# Nanobody variants against sulfur reduction protein DsrE

Target, DsrE: MNDKSMLLIISSDPYKESDAAWNALRLAKTARENDVKVKVFLINEGVDTGRKGIKSPENSFDLSEMLKEVKSKGVEVKYCKTCVDRCGVGEGEMIDEIEPGSMPVLSEWIMASDKVVTF

Starting nanobody, numbered sequentially along the chain: QVQLVESGGALVQPGGSLRLSCAASGFTVSTLPMYWYRQAPGKEREWVAGILGRRGFETYEDSVKGRFTISRDDARNTVYLQMNSLKPEDTAVYYCAATDRSRREGGKPLTYWGQGTQVTVSS

Predicted starting complex, target first:
Amino acid sequence: MNDKSMLLIISSDPYKESDAAWNALRLAKTARENDVKVKVFLINEGVDTGRKGIKSPENSFDLSEMLKEVKSKGVEVKYCKTCVDRCGVGEGEMIDEIEPGSMPVLSEWIMASDKVVTF
Amino acid sequence: QVQLVESGGALVQPGGSLRLSCAASGFTVSTLPMYWYRQAPGKEREWVAGILGRRGFETYEDSVKGRFTISRDDARNTVYLQMNSLKPEDTAVYYCAATDRSRREGGKPLTYWGQGTQVTVSS
Repeated sequence: MNDKSMLLIISSDPYKESDAAWNALRLAKTARENDVKVKVFLINEGVDTGRKGIKSPENSFDLSEMLKEVKSKGVEVKYCKTCVDRCGVGEGEMIDEIEPGSMPVLSEWIMASDKVVTF
Repeated sequence: QVQLVESGGALVQPGGSLRLSCAASGFTVSTLPMYWYRQAPGKEREWVAGILGRRGFETYEDSVKGRFTISRDDARNTVYLQMNSLKPEDTAVYYCAATDRSRREGGKPLTYWGQGTQVTVSS
């Protein structure tokens, strides 16, 4: 049994030129396959990772579907509610499968995790 | 000066199709997230669709996904909303919007709005 835990913080804009959010979710999936406890927290422009109804260009990923997949495997996913407001993202623009979080929650998750990685 | 001008709103029957246009000036449409919103009588303005980033990732509200298609023509600096299988519930004023996260007003990103175009779906 693996008692290790990992917190992945997604901060980068997933729809600019960075693949950081995509790689964070790939890592979350791989870590879960290895029985590692995983949490994902979206902050800054990374909140766009949680947008609903994504239709990706040819040969690209659907990040909202990847989020749903990792959540179905036991990954807890939260996003910074203040960041959503400050990025101009409406409540109805986020997928229903993830919940708002807060800086106190993020602080608690950081202190409770064995490894913390920012993307 | 940034300006967004919507056009193409009309009266159509249920099941019909309509294409809205949003002509932009003062910026290049591929450099900012572009959105369509709508506002039905007596309701709050709600998000419908968006087109994000230079690669053109599309995002849709659940009730329109599969029926509406957002697109962008960089050469004409214009964003479109193709609306198919229209329902009476789609009746609203449709607004084009652009959001500039590098500029803020009151802690929120600056959003540019068009004047709106009326879509009415009625038999």

Every structure and binding outcome here came from a computed prediction, not a measurement.

## 1. R55K/P109A

The binder carrying R55K/P109A was predicted to outperform the starting nanobody and became the parent sequence. Binder P109 had rested against target R86, C87 and G88, whereas A109 kept the C87 contact and formed a backbone-to-backbone hydrogen bond with R86. Binder position 55 exchanged a salt bridge to target D19 for a glancing contact with P57. Alanine has the backbone NH that proline lacks, a plausible source of the gain, although neither substitution was tested alone.

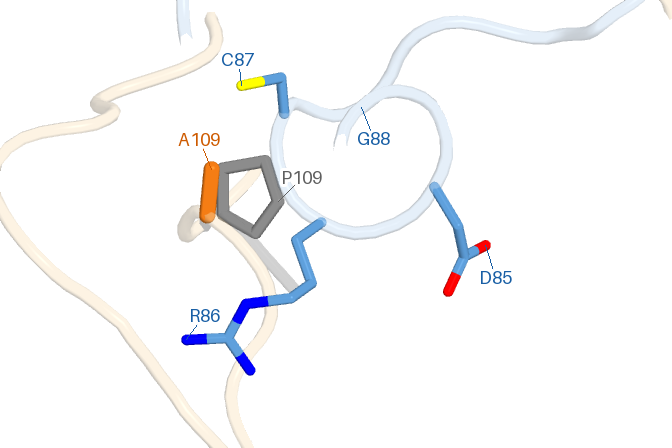
P109A beside target D85, R86, C87 and G88, with the old side chain gray, the new one orange and target residues blue. Throughout, dashed lines are the polar contacts of just the one model drawn; the text counts only contacts that most of the models share.

## 2. T59H/R101T

Predicted binding by T59H/R101T fell far behind that of the parent sequence, and no reliable complex emerged. Binder R101 had formed a salt bridge with target D48 and a hydrogen bond to the C87 backbone, while binder T59 had bonded to the backbone of target K52. Threonine probably lacked the reach and charge to replace arginine, and histidine may have fitted poorly too.

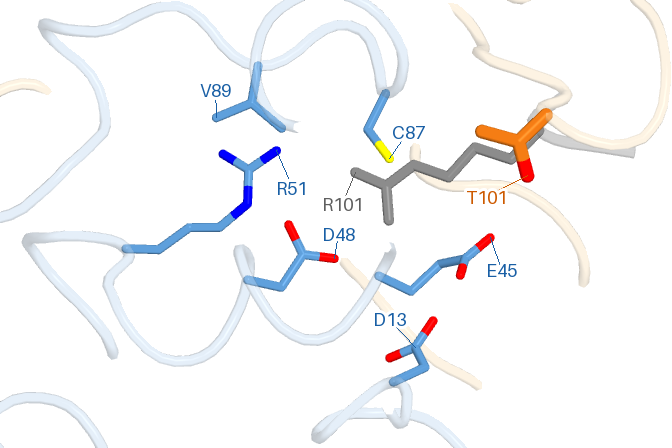
R101T overlaid on the parent's pose, near target D13, D48, R51 and C87.

## 3. G56D/A109V

With G56D/A109V, the binder's modelled hold on the target was much weaker, and its placement was uncertain. Binder G56 had only grazed target P57, while A109 had lain against target R86 and C87. Either larger side chain may have crowded its site.

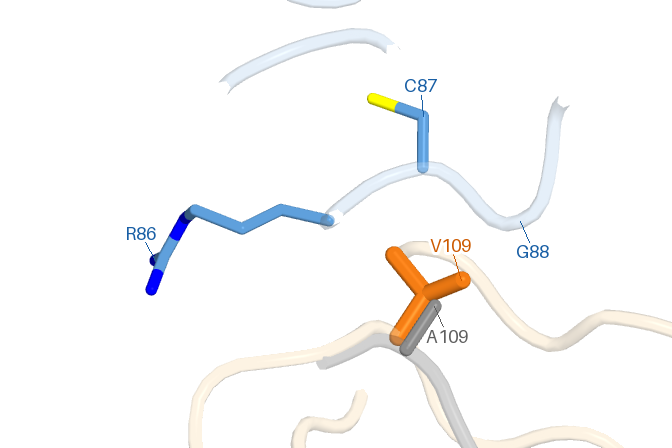
A109V beside target R86, C87 and G88.

## 4. G53I/G107E

Variant G53I/G107E was predicted to enhance affinity and became the parent sequence. Binder G53 had scarcely reached target Y15, whereas I53 lay against target K16. Binder E107 replaced glycine's backbone hydrogen bond to target R86 with a salt bridge. Among other shifts, binder R54 lost its salt bridge to target E17 but gained hydrogen bonds to the P14 and Y15 backbones. This comparison alone could not divide the credit between the substitutions.

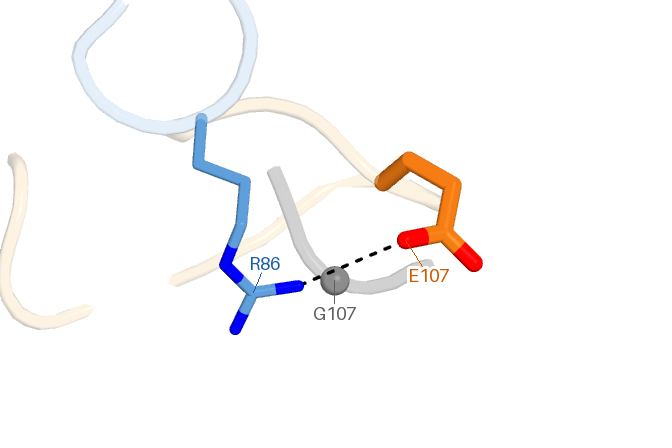
G107E beside target R86.

## 5. Y35E/T99M

The binder carrying Y35E/T99M was predicted to underperform the parent sequence by a wide margin. Binder Y35 had both leaned on target R51 and hydrogen-bonded to it. E35 formed a salt bridge there but brought negative charge close to target E93. Binder position 99 moved from brushing target C87 to contacting G88. Repulsion and lost aromatic packing may have outweighed the new ion pair, though methionine could also have contributed.

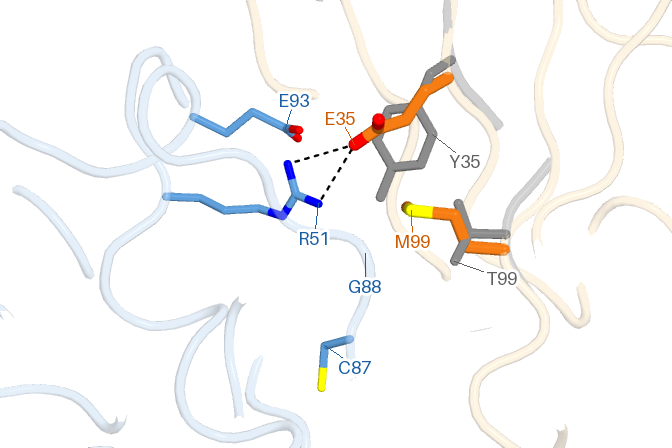
Y35E/T99M with target R51, C87, G88 and E93.

## 6. F57D/R104S

Computed binding by F57D/R104S trailed far behind that of the parent sequence, with no dependable binding geometry. Binder F57 had nestled among target Y15, S56, P57 and F61, a largely nonpolar patch that probably suited aspartate poorly. Removing binder R104 from beside the like-charged target R86 did not rescue the variant.

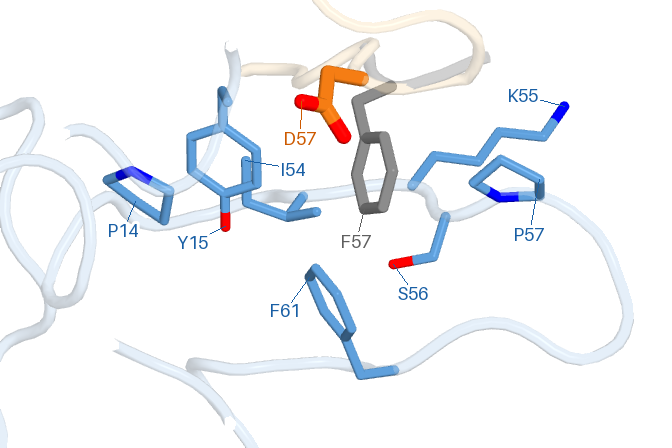
F57D overlaid on the parent's pose, among target Y15, S56, P57 and F61.

## 7. I53E/A109I

In the I53E/A109I variant, the predicted hold on the target was much weaker, and the complex was unresolved. Binder I53 had contacted target K16, and offering that lysine an opposite charge was not enough. Like valine earlier, a branched isoleucine at binder position 109 may have obstructed the backbone's approach to target R86.

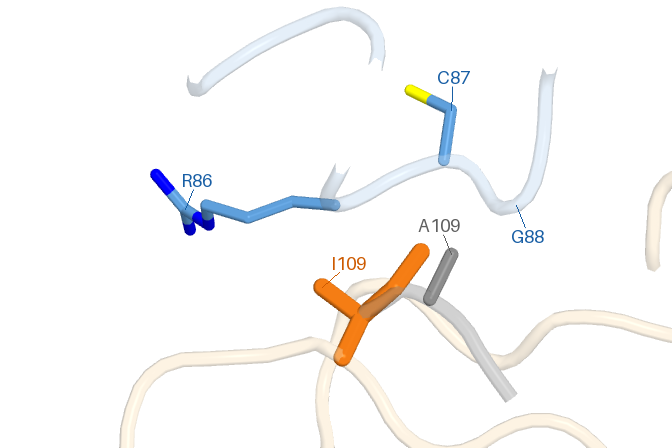
A109I beside target R86, C87 and G88.

## 8. T59S/R104M

Variant T59S/R104M was predicted to lower affinity sharply and could not be placed reliably. Binder T59 had touched target R51 and I54 while bonding to the K52 backbone. Serine kept the hydroxyl but lacked the methyl group, a possible packing cost that could not be separated from the loss of binder R104.

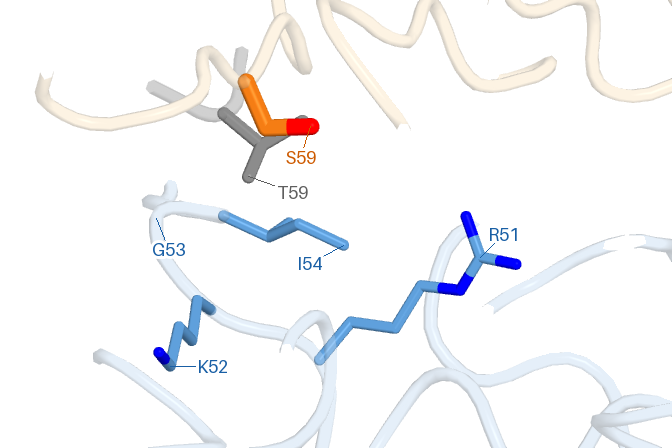
T59S beside target R51, K52, G53 and I54.

## 9. R54S/T99V

The binder carrying R54S/T99V was predicted to bind far less well than the parent sequence, in no settled orientation. Binder R54 had formed a salt bridge with target D19, bonded to the backbones of P14, Y15 and S18, and lain against Y15, K16 and F61. Binder T99 had only skimmed target C87, so losing the arginine was the likelier cause.

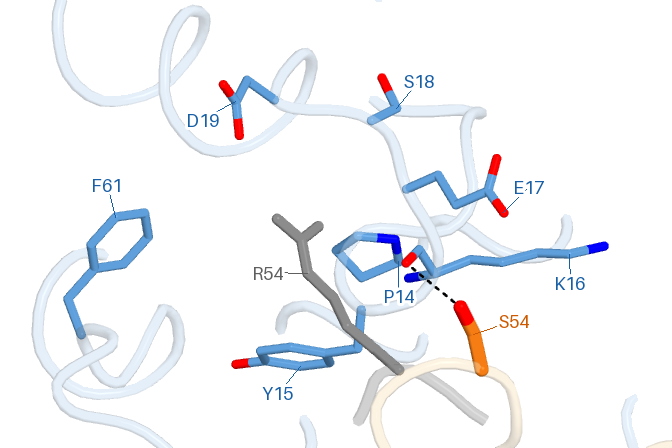
R54S beside target P14 through D19 and F61.

## 10. R104L

Predicted binding by R104L fell far below that of the parent sequence. Leucine replaced a like-charge approach to target R86 with a packing contact, and binder K108 gained contact with target D85. These apparently favorable changes did not explain the result, but the single substitution showed that binder R104 mattered in its own right.

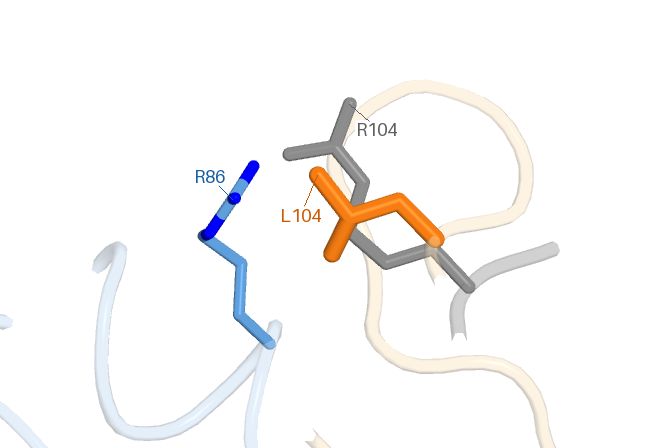
R104L beside target R86.

## 11. K55E/F57A

With K55E/F57A, the modelled grip on the target was much weaker, and no trustworthy complex resulted. Binder K55 had made only marginal contact with target P57. Removing the binder's F57 ring from the patch around target Y15 and F61 probably cost more, although the charge reversal may have added to the loss.

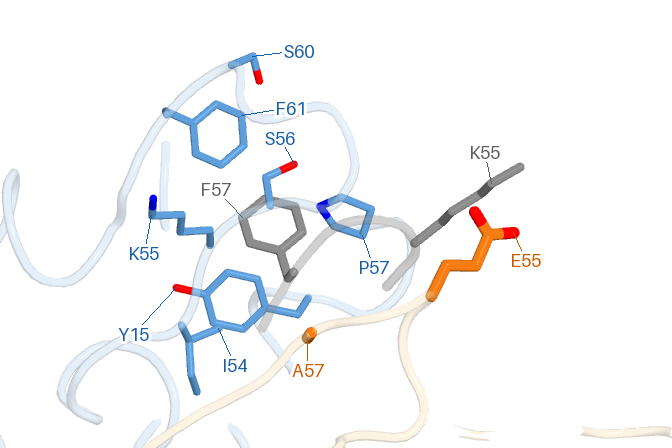
K55E/F57A near target Y15, S56, P57 and F61.

## 12. L52I/R54W

Variant L52I/R54W was computed to be strongly affinity-lowering, and its binding mode was uncertain. Tryptophan could not reproduce the salt bridge from binder R54 to target D19. The different branching of isoleucine may also have disturbed the contact that binder L52 had made with target Y15.

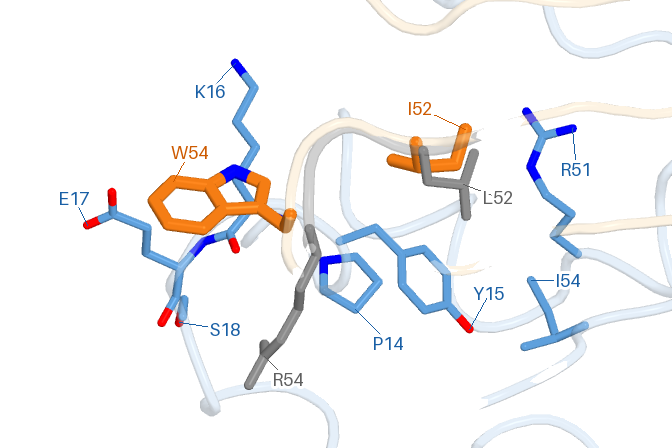
L52I/R54W overlaid on the parent's pose, near target P14 through S18, R51 and I54.

## 13. E107G

The binder carrying E107G was predicted to outperform the parent sequence and replaced it. The restored glycine traded the salt bridge with target R86 for a backbone hydrogen bond. Binder K108 gained a salt bridge to target D85, while binder T59 lost its packing against target R51 and I54. Glycine's flexibility may have let CDR3 settle more favorably. Because this sequence differed from variant 1 only by G53I, that substitution could now be credited with the gain in variant 4.

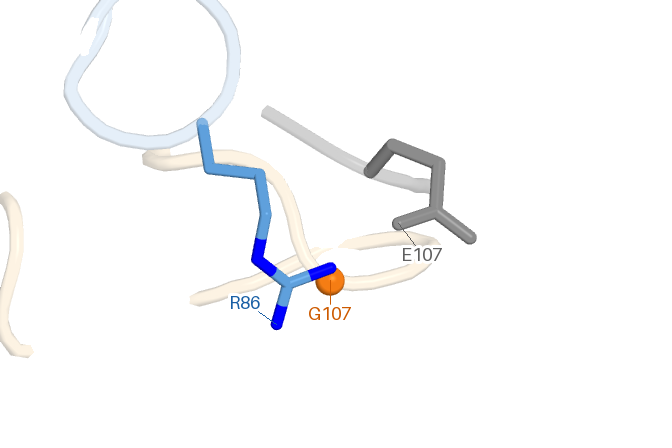
E107G beside target R86.

## 14. F57A/R101M

Predicted binding by F57A/R101M lagged far behind that of the parent sequence, with no well-defined complex. Binder R101 had formed salt bridges with target D13 and D48, which methionine, long but neutral, could not supply. The aromatic packing of binder F57 was removed as well, so either loss could have been responsible.

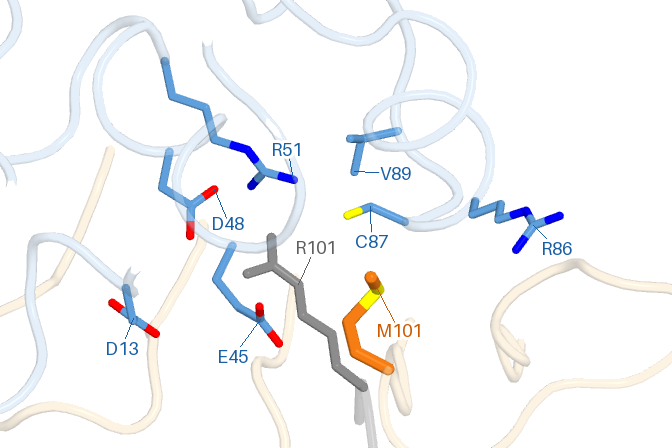
R101M among target D13, E45, D48, R51 and C87.

## 15. E58I/R101H

In the E58I/R101H variant, the computed hold was much weaker, and the binder's position was unclear. Binder E58 had bonded to target K55 through backbone atoms, which isoleucine could in principle preserve. Suspicion therefore fell more on histidine, shorter than arginine and mostly uncharged, as a poor partner for target D13 and D48.

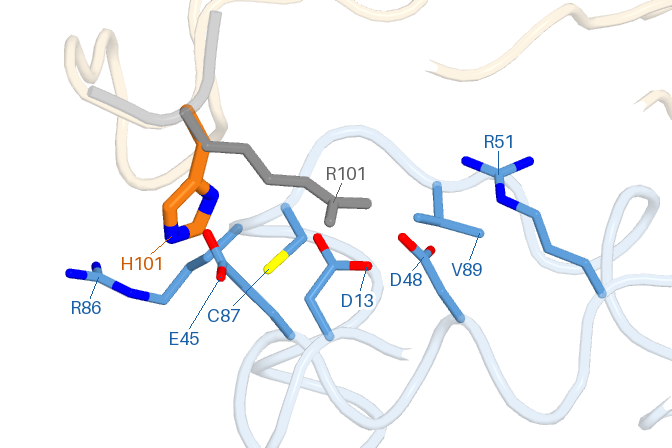
R101H overlaid on the parent's pose, near target D13, E45, D48 and C87.

## 16. L52V/R104S

Variant L52V/R104S was predicted to reduce affinity greatly and gave no credible bound arrangement. Binder L52 had rested on target Y15, which the shorter valine may have failed to reach. In this parent sequence, binder R104 had hydrogen-bonded to the backbone of target R86. Replacing it again accompanied a large loss, consistent with R104L.

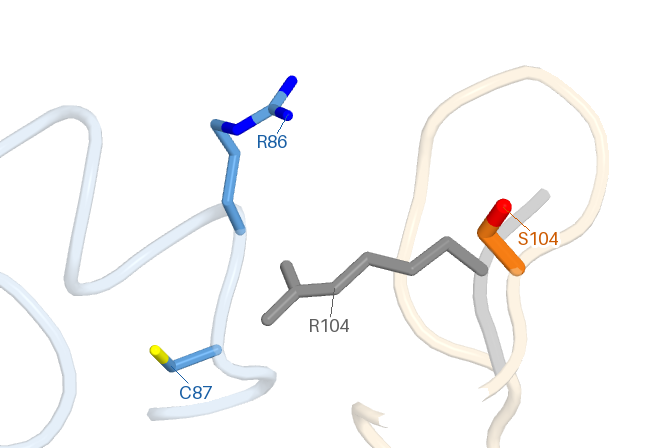
R104S overlaid on the parent's pose, beside target R86 and C87.

## 17. R54Q

The binder carrying R54Q was predicted to perform far worse than the parent sequence and could not be positioned with confidence. Glutamine can donate hydrogen bonds, but it probably lacked the reach and charge to engage both the target's backbone at P14 and S18 and the side chain of D19. This single substitution established the importance of binder R54 in the predictions.

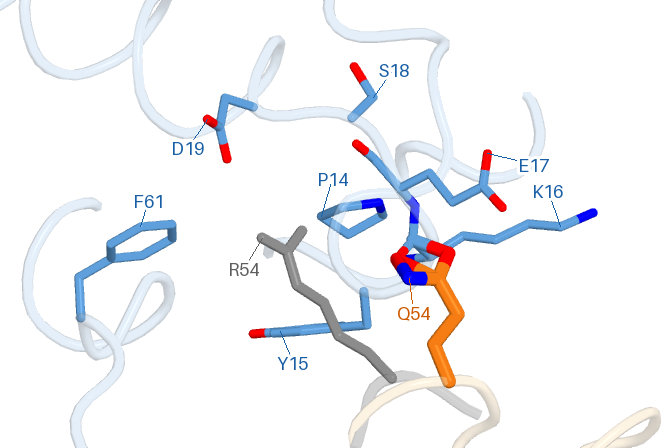
R54Q beside target P14 through D19 and F61.

## The best design and what the predictions favored

Variant 13, carrying G53I/R55K/P109A relative to the start, was the best overall. It had a confidently modelled interface and was predicted to bind far better than the starting nanobody.

Final sequence: QVQLVESGGALVQPGGSLRLSCAASGFTVSTLPMYWYRQAPGKEREWVAGILIRKGFETYEDSVKGRFTISRDDARNTVYLQMNSLKPEDTAVYYCAATDRSRREGGKALTYWGQGTQVTVSS

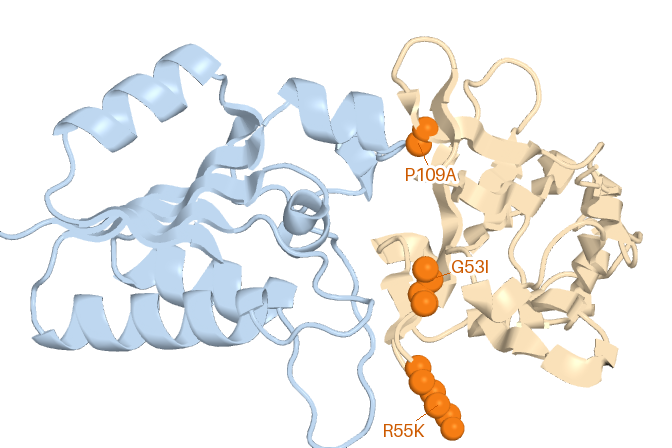
The whole final complex, with the target pale blue, the binder pale orange and side chains that differ from the start as orange spheres.

In the binder's CDR2, the predictions favored arginine at 54 for the target's P14–D19 loop and isoleucine at 53 against target K16. They also favored an aromatic F57 on the patch formed by target Y15, P57 and F61, with binder L52 and T59 retained, although those three were changed only in paired substitutions.

In CDR3, the favored binders had R101 reaching target D13 and D48, and kept R104 despite its nearness to target R86. Small residues at binder positions 107 and 109 allowed backbone hydrogen bonds to that arginine. Elsewhere, binder Y35 met target R51, while the untested framework residues Y37 and W47 met target E93.

The predictions argued against replacing the binder's R54 or R104 and, less directly, against neutralizing R101, removing the rings at 35 and 57, or placing branched side chains at 109. An added salt bridge was no guarantee of improvement: binder E35 and E107 each formed one, yet the best predicted binder carried neither.